# Nanobody variants against the curli assembly protein CsgC

Target, CsgC from Siccibacter turicensis: MPGWMLLAALASQISFHASQQGTAYILRPEVVVARNCRCGVMLEVIRHGQGGEIHSRQQRQLLLYAQRPQTLAQLRLTLEAHDDARVIVTVSDGESINIINEWRPTRPDGSAPARDKL

Starting nanobody, numbered sequentially along the chain: QVQLVESGGGVVQPGRSLRLSCAASGFTVSRSLMGWYRQAPGKQRELVAYIIPKDGGTRYADSVKGRFTISRDNSKNTMYLQMNSLKPEDTAVYYCARIGPGSSRHDYWGQGTQVTVSS

In silico complex, binder last:
């Protein structure tokens, strides 16, 4: 069994559901927690455009229920051809739940966003 | 190819300090979401600290706030974890990681370095 399958059965995880309409991305971060928690959720959006970097941060407490997928937010991001963006989500109860994930937009041709490589 | 190599672990007495290093190759640390995880015997791996790309903002698990400091040296493409006021409950294997991208689940991990805090 792949290690991630075993962790998904017992562990908490964050996933991203994204769709694209032209230059607009609709992003819905989702969490599944292994056990009920009153968790702190932090959502950070970092984007670089011609005008520089914009960094927004939202943080709140949520009551999350074990094994039930819960949408954390709906984000709309409009990105120009040279823009770069990333969305970072953390979910923590200060104990055994302490998880993080990052989303980055996918280019139409499957290429990576503006480089951090590489 | 991406490589992450941890070093700096050891056995120390409570109250002492250690500095862990994570040398990276195949990608740019300053443009990546980087973090430290730890796994104690019989426990799940947990996120300890992370540093966000570019501006370098840092975040910490509550259990280590005020004691641990994550940092990076962009000229050496290396991430660090300064661990002060170590406690027996900090005993674990520590892993550095490049976190993300999310839906691909292609996180990259080092081999880990053991930290043992005992009297």
């Amino acid at each position: 069994m792949p290690g991630w399958m075993l962790l998904a059965a017992l562990a908490s995880q964050i996933s991203f559901h994204a769709s694209q309409q032209g230059t607009a991305y609709i992003l819905r971060p989702e969490v599944v927690v292994a056990r009920n928690c009153r968790c702190g959720v932090m959502l950070e959006v970092i984007r670089h455009g011609q005008g520089g970097e914009i960094h927004s941060r939202q943080q709140r407490q949520l009551l999350l229920y074990a094994q039930r997928p819960q949408t954390l937010a709906q984000l709309r991001l409009t990105l120009e051809a040279h823009d770069d963006a990333r969305v970072i989500v953390t979910v923590s109860d200060g104990e055994s739940i302490n998880i993080i994930n990052e989303w980055r937009p996918t280019r139409p041709d499957g290429s990576a966003p503006a480089r951090d490589k590489l | 190819q991406v490589q992450l190599v941890e070093s700096g672990g050891g056995v120390v007495q409570p109250g002492r300090s250690l500095r862990l290093s994570c040398a990276a190759s195949g990608f740019t640390v300053s443009r990546s979401l980087m973090g430290w995880y730890r796994q104690a015997p019989g426990k799940q791996r947990e996120l300890v600290a992370y540093i966000i790309p570019k501006d370098g903002g840092t975040r910490y698990a509550d259990s280590v706030k005020g004691r641990f400091t994550i940092s990076r040296d962009n000229s050496k493409n290396t991430m660090y974890l300064q661990m002060n006021s170590l406690k027996p409950e900090d005993t674990a294997v520590y892993y550095c990681a490049r976190i993300g991208p999310g839906s691909s689940r292609h996180d990259y991990w080092g081999q880990g370095t053991q930290v043992t805090v005992s009297s």

All structures and binding outcomes here come from computation, and none has been measured.

## Round 1: Ile99→Tyr

What happens when Ile99→Tyr puts an aromatic ring into the binder's CDR3 loop?

Prediction: The variant ranks worse than the starting design, which remains the parent sequence. Binder Ile99 rests against Ile100 on a target strand, a pairing of two hydrophobic side chains. With tyrosine, the binder cannot be placed reliably, so there are no new contacts to compare. The larger, more polar side chain may fit this spot poorly.

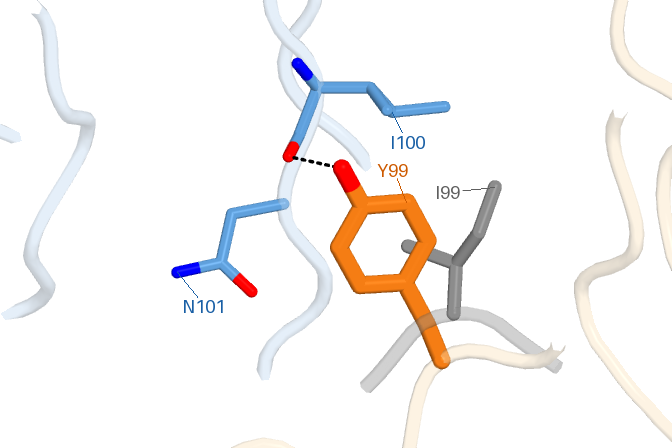
Ile99→Tyr, with the old side chain in gray, the new one in orange, and target Ile100 and Asn101 in blue. Each close-up shows one of several predicted models, with close polar atoms joined by dashes; some don't hold up in repeat predictions, and the text doesn't count them.

## Round 2: Lys54→Asp

How does the binder respond to Lys54→Asp, a charge reversal in CDR2?

Prediction: It is predicted to bind far more tightly, and this variant becomes the parent sequence. Lysine lies against target His48, hydrogen-bonds to it and forms a salt bridge with target Asp84. Aspartate keeps only the packing against His48, so these contacts do not explain the gain. One possibility is that nearby target Arg86 favors a negative neighbor over a positive one.

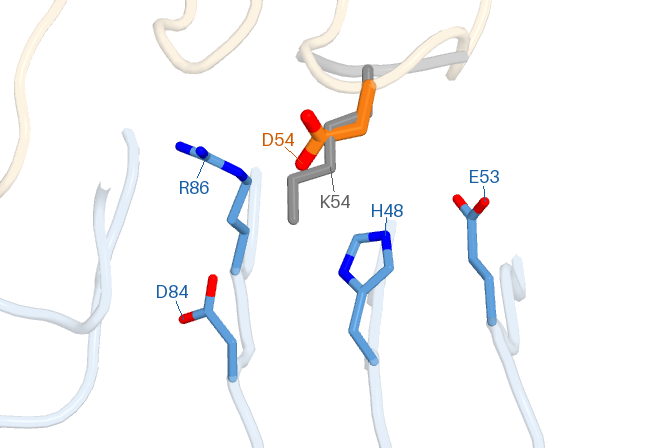
Lys54→Asp with target His48, Glu53, Asp84 and Arg86.

## Round 3: Pro101→Val

What does Pro101→Val do in CDR3, where it exchanges a ring for a branched side chain?

Prediction: Predicted affinity falls, and proline stays. Proline sits against target Glu102 and Arg104, whereas valine only grazes Glu102. Next door, binder Gly102 loses its backbone hydrogen bond to target Asn101. Because proline restricts backbone rotation, it plausibly holds the loop in a shape that meets this strand.

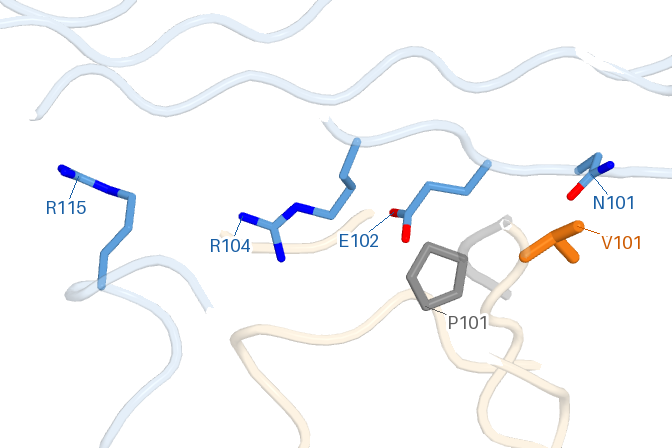
Pro101→Val with target Asn101, Glu102, Arg104 and Arg115.

## Round 4: Pro53→Val

How does the same replacement fare in CDR2, as Pro53→Val?

Prediction: It ranks far worse than the parent sequence and is dropped. Proline leans on target Arg86, while valine makes only faint contact with target Glu53. The binder also moves on the target, and its Arg31 gains a backbone hydrogen bond to target Arg104. The movement suggests that Pro53 helps set both the shape of CDR2 and the way the nanobody docks.

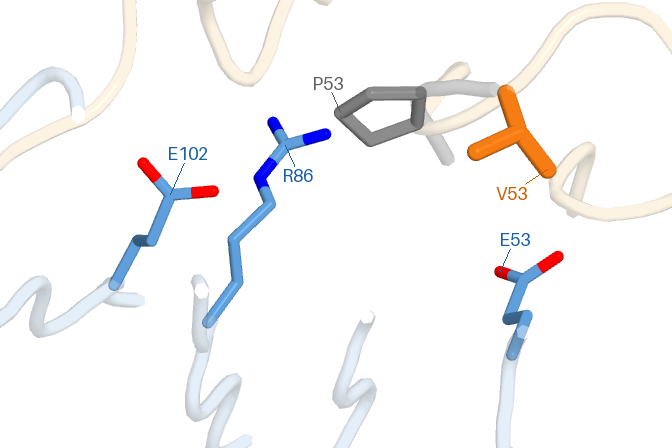
Pro53→Val with target Glu53, Arg86 and Glu102.

## Round 5: Gly26→Ile

What follows when Gly26→Ile adds a hydrophobic side chain to CDR1?

Prediction: The ranking hardly moves, and glycine is retained. Glycine has no lasting contact with the target, and isoleucine just brushes Leu118, the target's last residue. Binder Thr28 also gains hydrogen bonds to the backbone of target Asp116 and Lys117. All these additions involve the target's tail, which may be too mobile to reward them.

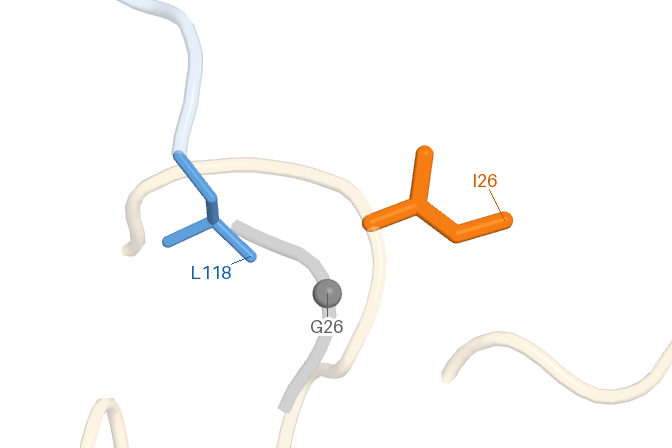
Gly26→Ile with target Leu118.

## Round 6: Arg59→Gln

What is the effect of Arg59→Gln, which leaves this CDR2 position polar but uncharged?

Prediction: The binder is predicted to bind more weakly, so arginine stays. Arg59 forms a salt bridge with Glu44 on a target strand, although it also lies near the positive target Arg57. Glutamine finds no stable partner, and Leu47 in the binder's framework loses its backbone hydrogen bond to target Asn98. The attraction to Glu44 seems to outweigh any repulsion from Arg57.

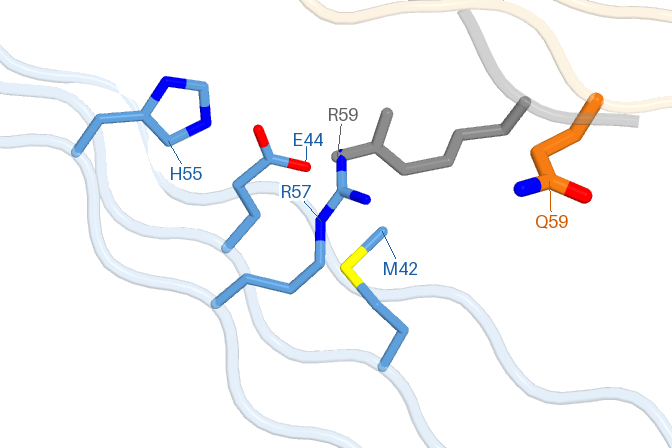
Arg59→Gln with target Met42, Glu44, His55 and Arg57.

## Round 7: Gly57→Ser

Where does Gly57→Ser, which adds a small hydroxyl-bearing side chain to CDR2, leave the design?

Prediction: Predicted affinity rises, and the parent sequence now carries Lys54→Asp/Gly57→Ser. Glycine makes no consistent contact, and serine only skims target His55. Nearby, however, binder Asp54 gains packing against target Ile46 and a salt bridge with target Arg86. Serine is less flexible than glycine, so it may act indirectly, steadying the loop where Asp54 can reach these partners.

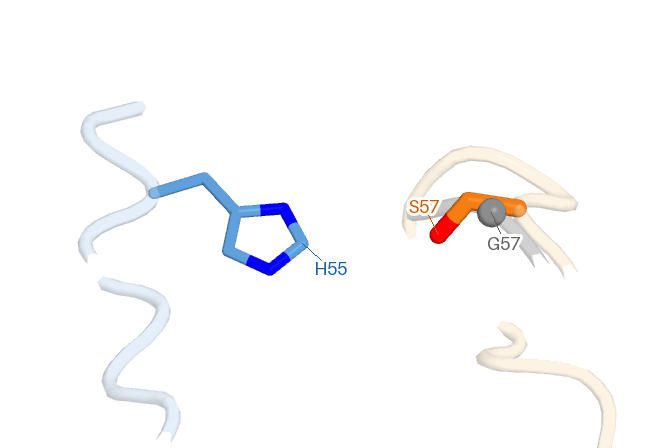
Gly57→Ser with target His55.

## Round 8: Asp54→Lys

With Ser57 in place in the binder, what does Asp54→Lys do?

Prediction: Predicted affinity drops sharply, and aspartate is kept. In the parent sequence, Asp54 contacts target Ile46, hydrogen-bonds to His48 while resting against it, and pairs with Arg86, despite the like charge of target Glu53 nearby. The lysine variant yields no dependable docking arrangement. Aspartate thus ranks far above lysine with either glycine or serine at binder position 57, which suggests that this site favors a short, negative side chain.

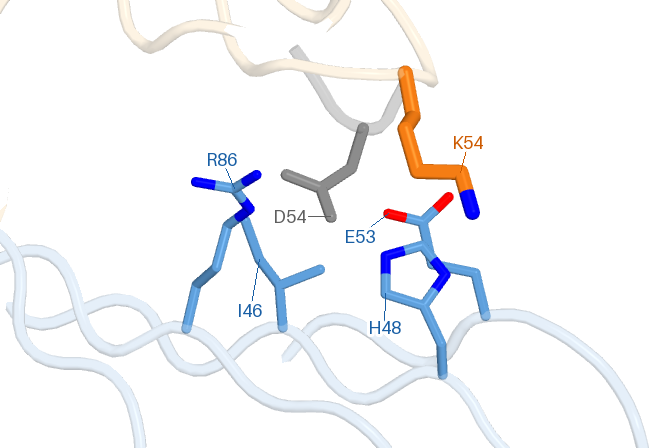
Asp54→Lys with target Ile46, His48, Glu53 and Arg86.

## Round 9: Thr28→Tyr

How does a large aromatic side chain fare in CDR1, introduced by Thr28→Tyr?

Prediction: The variant ranks about level with the parent sequence and is not carried forward. Threonine has no regular partner on the target, while tyrosine reaches target Lys117 and Leu118. An aromatic ring can lie along the hydrocarbon parts of both residues, but this extra contact with the tail brings no clear benefit.

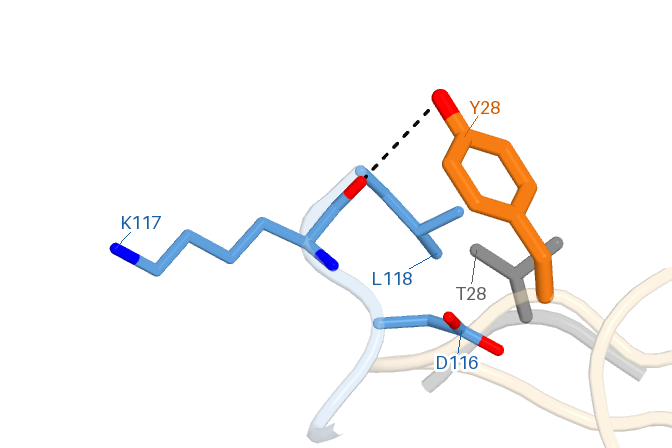
Thr28→Tyr with target Asp116, Lys117 and Leu118.

## Round 10: Thr28→Leu

What if the same position receives an aliphatic side chain, through Thr28→Leu?

Prediction: Predicted affinity is essentially unchanged, and threonine remains. Leucine settles against target Leu118, giving a hydrophobic contact that threonine lacks. The two side chains are chemically well matched, but holding a chain end still may cost about as much as the contact provides.

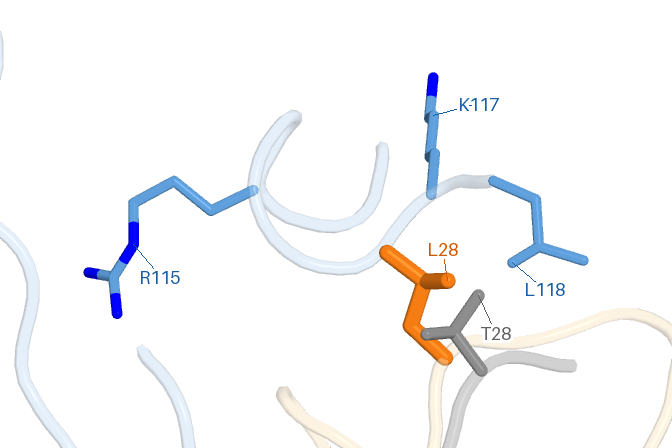
Thr28→Leu with target Arg115, Lys117 and Leu118.

## Round 11: Asp55→Gly

What comes of Asp55→Gly, which removes one of two adjacent acidic side chains in CDR2?

Prediction: The design ranks worse, so Asp55 stays. Aspartate hydrogen-bonds to target His55 while lying near the negative target Glu53. Glycine escapes that like charge but keeps no stable contact, and binder Asp54 loses its packing against target Ile46.

Elsewhere, binder Arg31 gains packing against target Arg115 and a salt bridge with Asp116, while approaching the positive target Arg86. The lost hydrogen bond and a looser CDR2 probably matter more than the added tail contacts.

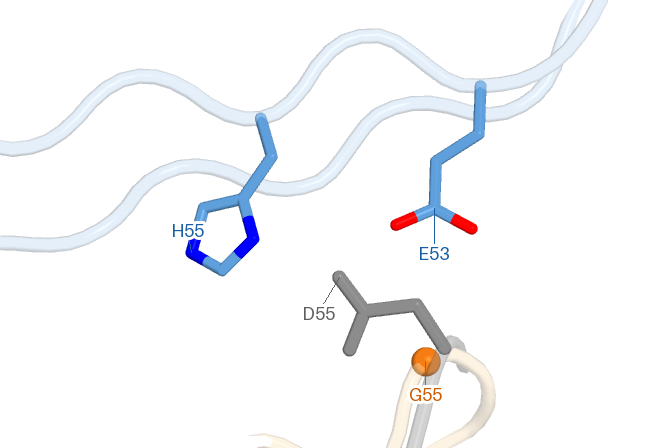
Asp55→Gly with target Glu53 and His55.

## Round 12: Gly102→His

How does Gly102→His, which places an imidazole ring in CDR3, affect the ranking?

Prediction: There is little difference, and the parent sequence stands. Glycine uses its backbone to hydrogen-bond with target Asn101 and with the backbone of target Glu102. Histidine keeps the Glu102 bond, also bonds to Asn101, lies against target Ser15 and Phe16, and hydrogen-bonds to the Phe16 backbone. Binder Arg31 adds a bond to the backbone of target Arg115. The added contacts do not explain the flat result, though the backbone pairing that both residues share may be what counts.

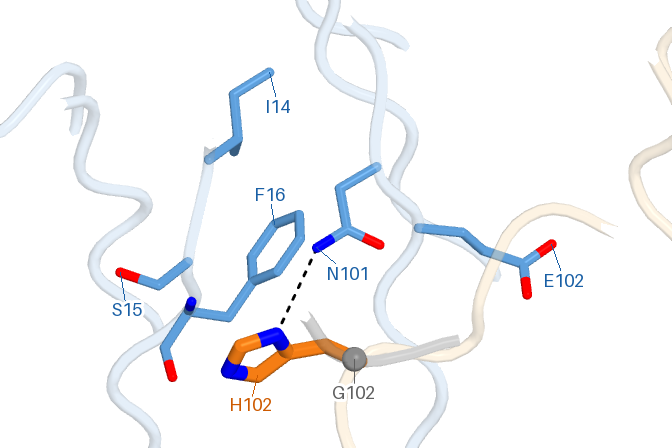
Gly102→His with target Ile14, Ser15, Phe16, Asn101 and Glu102.

## Round 13: Phe27→Gln

What happens when Phe27→Gln trades an aromatic ring in CDR1 for a polar amide?

Prediction: The variant is expected to bind about as tightly as the parent sequence, which is retained. Phenylalanine makes only glancing contact with target Leu118, and glutamine has no persistent contact at all. There appears to be little at the interface to lose here.

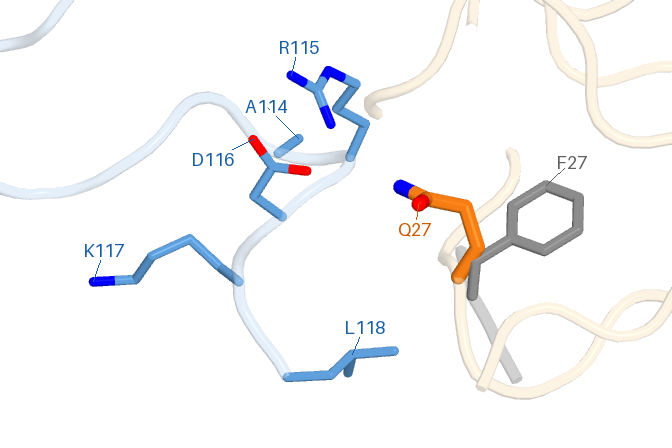
Phe27→Gln with target residues Ala114 through Leu118.

## Round 14: Phe27→Pro

And what of Phe27→Pro, which constrains the backbone at that position?

Prediction: Predicted affinity again holds roughly steady, and phenylalanine stays. Proline gives up the light touch on target Leu118 and establishes nothing in its place. Since aromatic, polar and cyclic residues rank alike, the modelled interface seems to depend little on binder position 27.

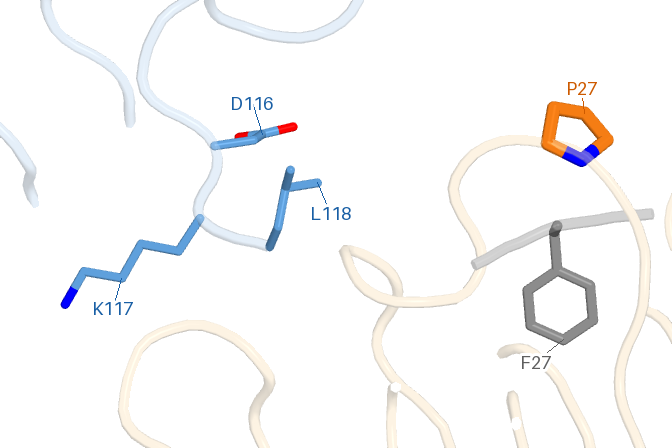
Phe27→Pro with target Asp116, Lys117 and Leu118.

## Round 15: Arg59→Leu

How does CDR2 respond to Arg59→Leu, a change from charged to hydrophobic?

Prediction: The variant is predicted to bind far more weakly and is set aside. Leucine cannot reproduce arginine's salt bridge with target Glu44, and no trustworthy placement of the binder emerges. Both leucine and glutamine remove the like charge near target Arg57, yet both rank below arginine. The larger loss with leucine may reflect the cost of putting a nonpolar group among charged residues.

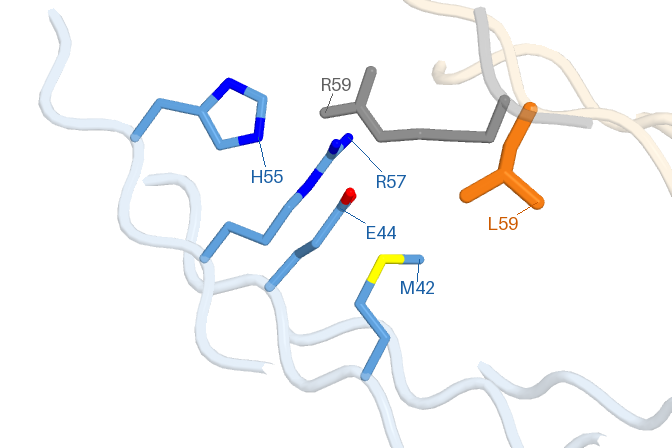
Arg59→Leu with target Met42, Glu44, His55 and Arg57.

## Round 16: Tyr50→Ile

What results when Tyr50→Ile swaps a CDR2 ring for a branched hydrocarbon?

Prediction: The replacement ranks worse, and tyrosine is kept. Tyrosine spans Thr90 and Ile100 on the target's strands, whereas isoleucine reaches only Ile100. Hydrophobic character alone seems insufficient, and the ring's length and breadth probably let it cover both residues.

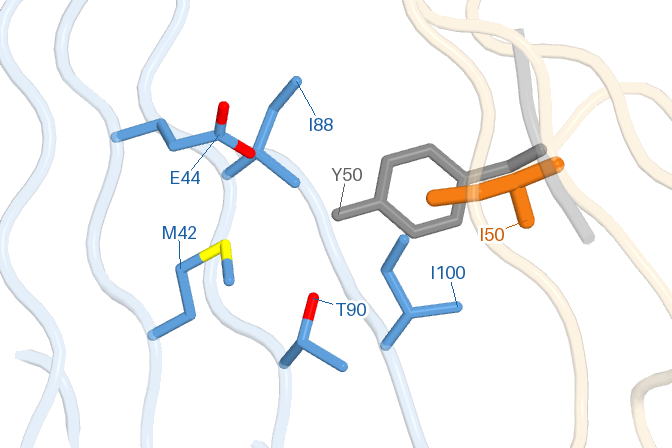
Tyr50→Ile with target Met42, Glu44, Ile88, Thr90 and Ile100.

## The resulting design

The best-ranked sequence, carrying Lys54→Asp/Gly57→Ser, is: QVQLVESGGGVVQPGRSLRLSCAASGFTVSRSLMGWYRQAPGKQRELVAYIIPDDGSTRYADSVKGRFTISRDNSKNTMYLQMNSLKPEDTAVYYCARIGPGSSRHDYWGQGTQVTVSS

It ranks far better than the starting design, and its interface is predicted with moderate confidence.

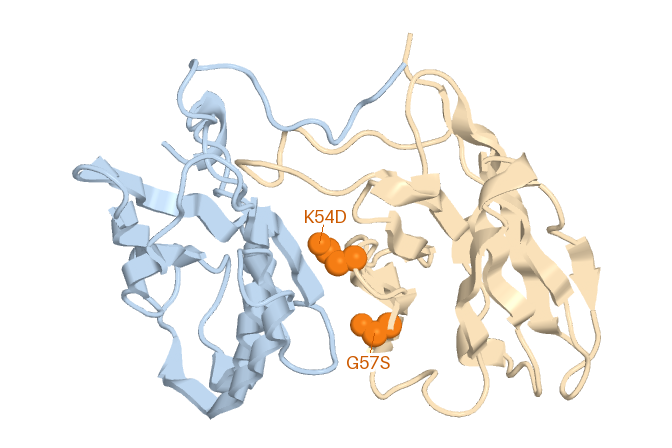
The whole final complex, with the target in pale blue, the binder in pale orange, and the side chains changed by Lys54→Asp/Gly57→Ser as orange spheres.

## What does CsgC want from a binder?

The predictions favor a well-shaped CDR2 whose charges match the target's strands. Binder position 54 does best with a short acid facing target His48 and Arg86, and position 59 with a long positive side chain for target Glu44. Binder Asp55 supplies a hydrogen bond to target His55, while Pro53 and Ser57 appear to support the loop's shape.

They also favor hydrophobic cover around target Ile100, provided by binder Leu33, Leu47, Tyr50 and Ile99. Tyrosine outranks isoleucine at position 50, the reverse holds at 99, and the two leucines are untested. In CDR3, Pro101 and the backbone of residue 102 engage the target strand at Asn101 and Glu102.

On the binder, the predictions argue against lysine at 54, losing the charge at 59, glycine at 55, and valine in place of Pro53 or Pro101. They give little reason to enlarge residue 102 or to pursue the target's tail from positions 26 to 28, where added contacts leave predicted affinity about the same.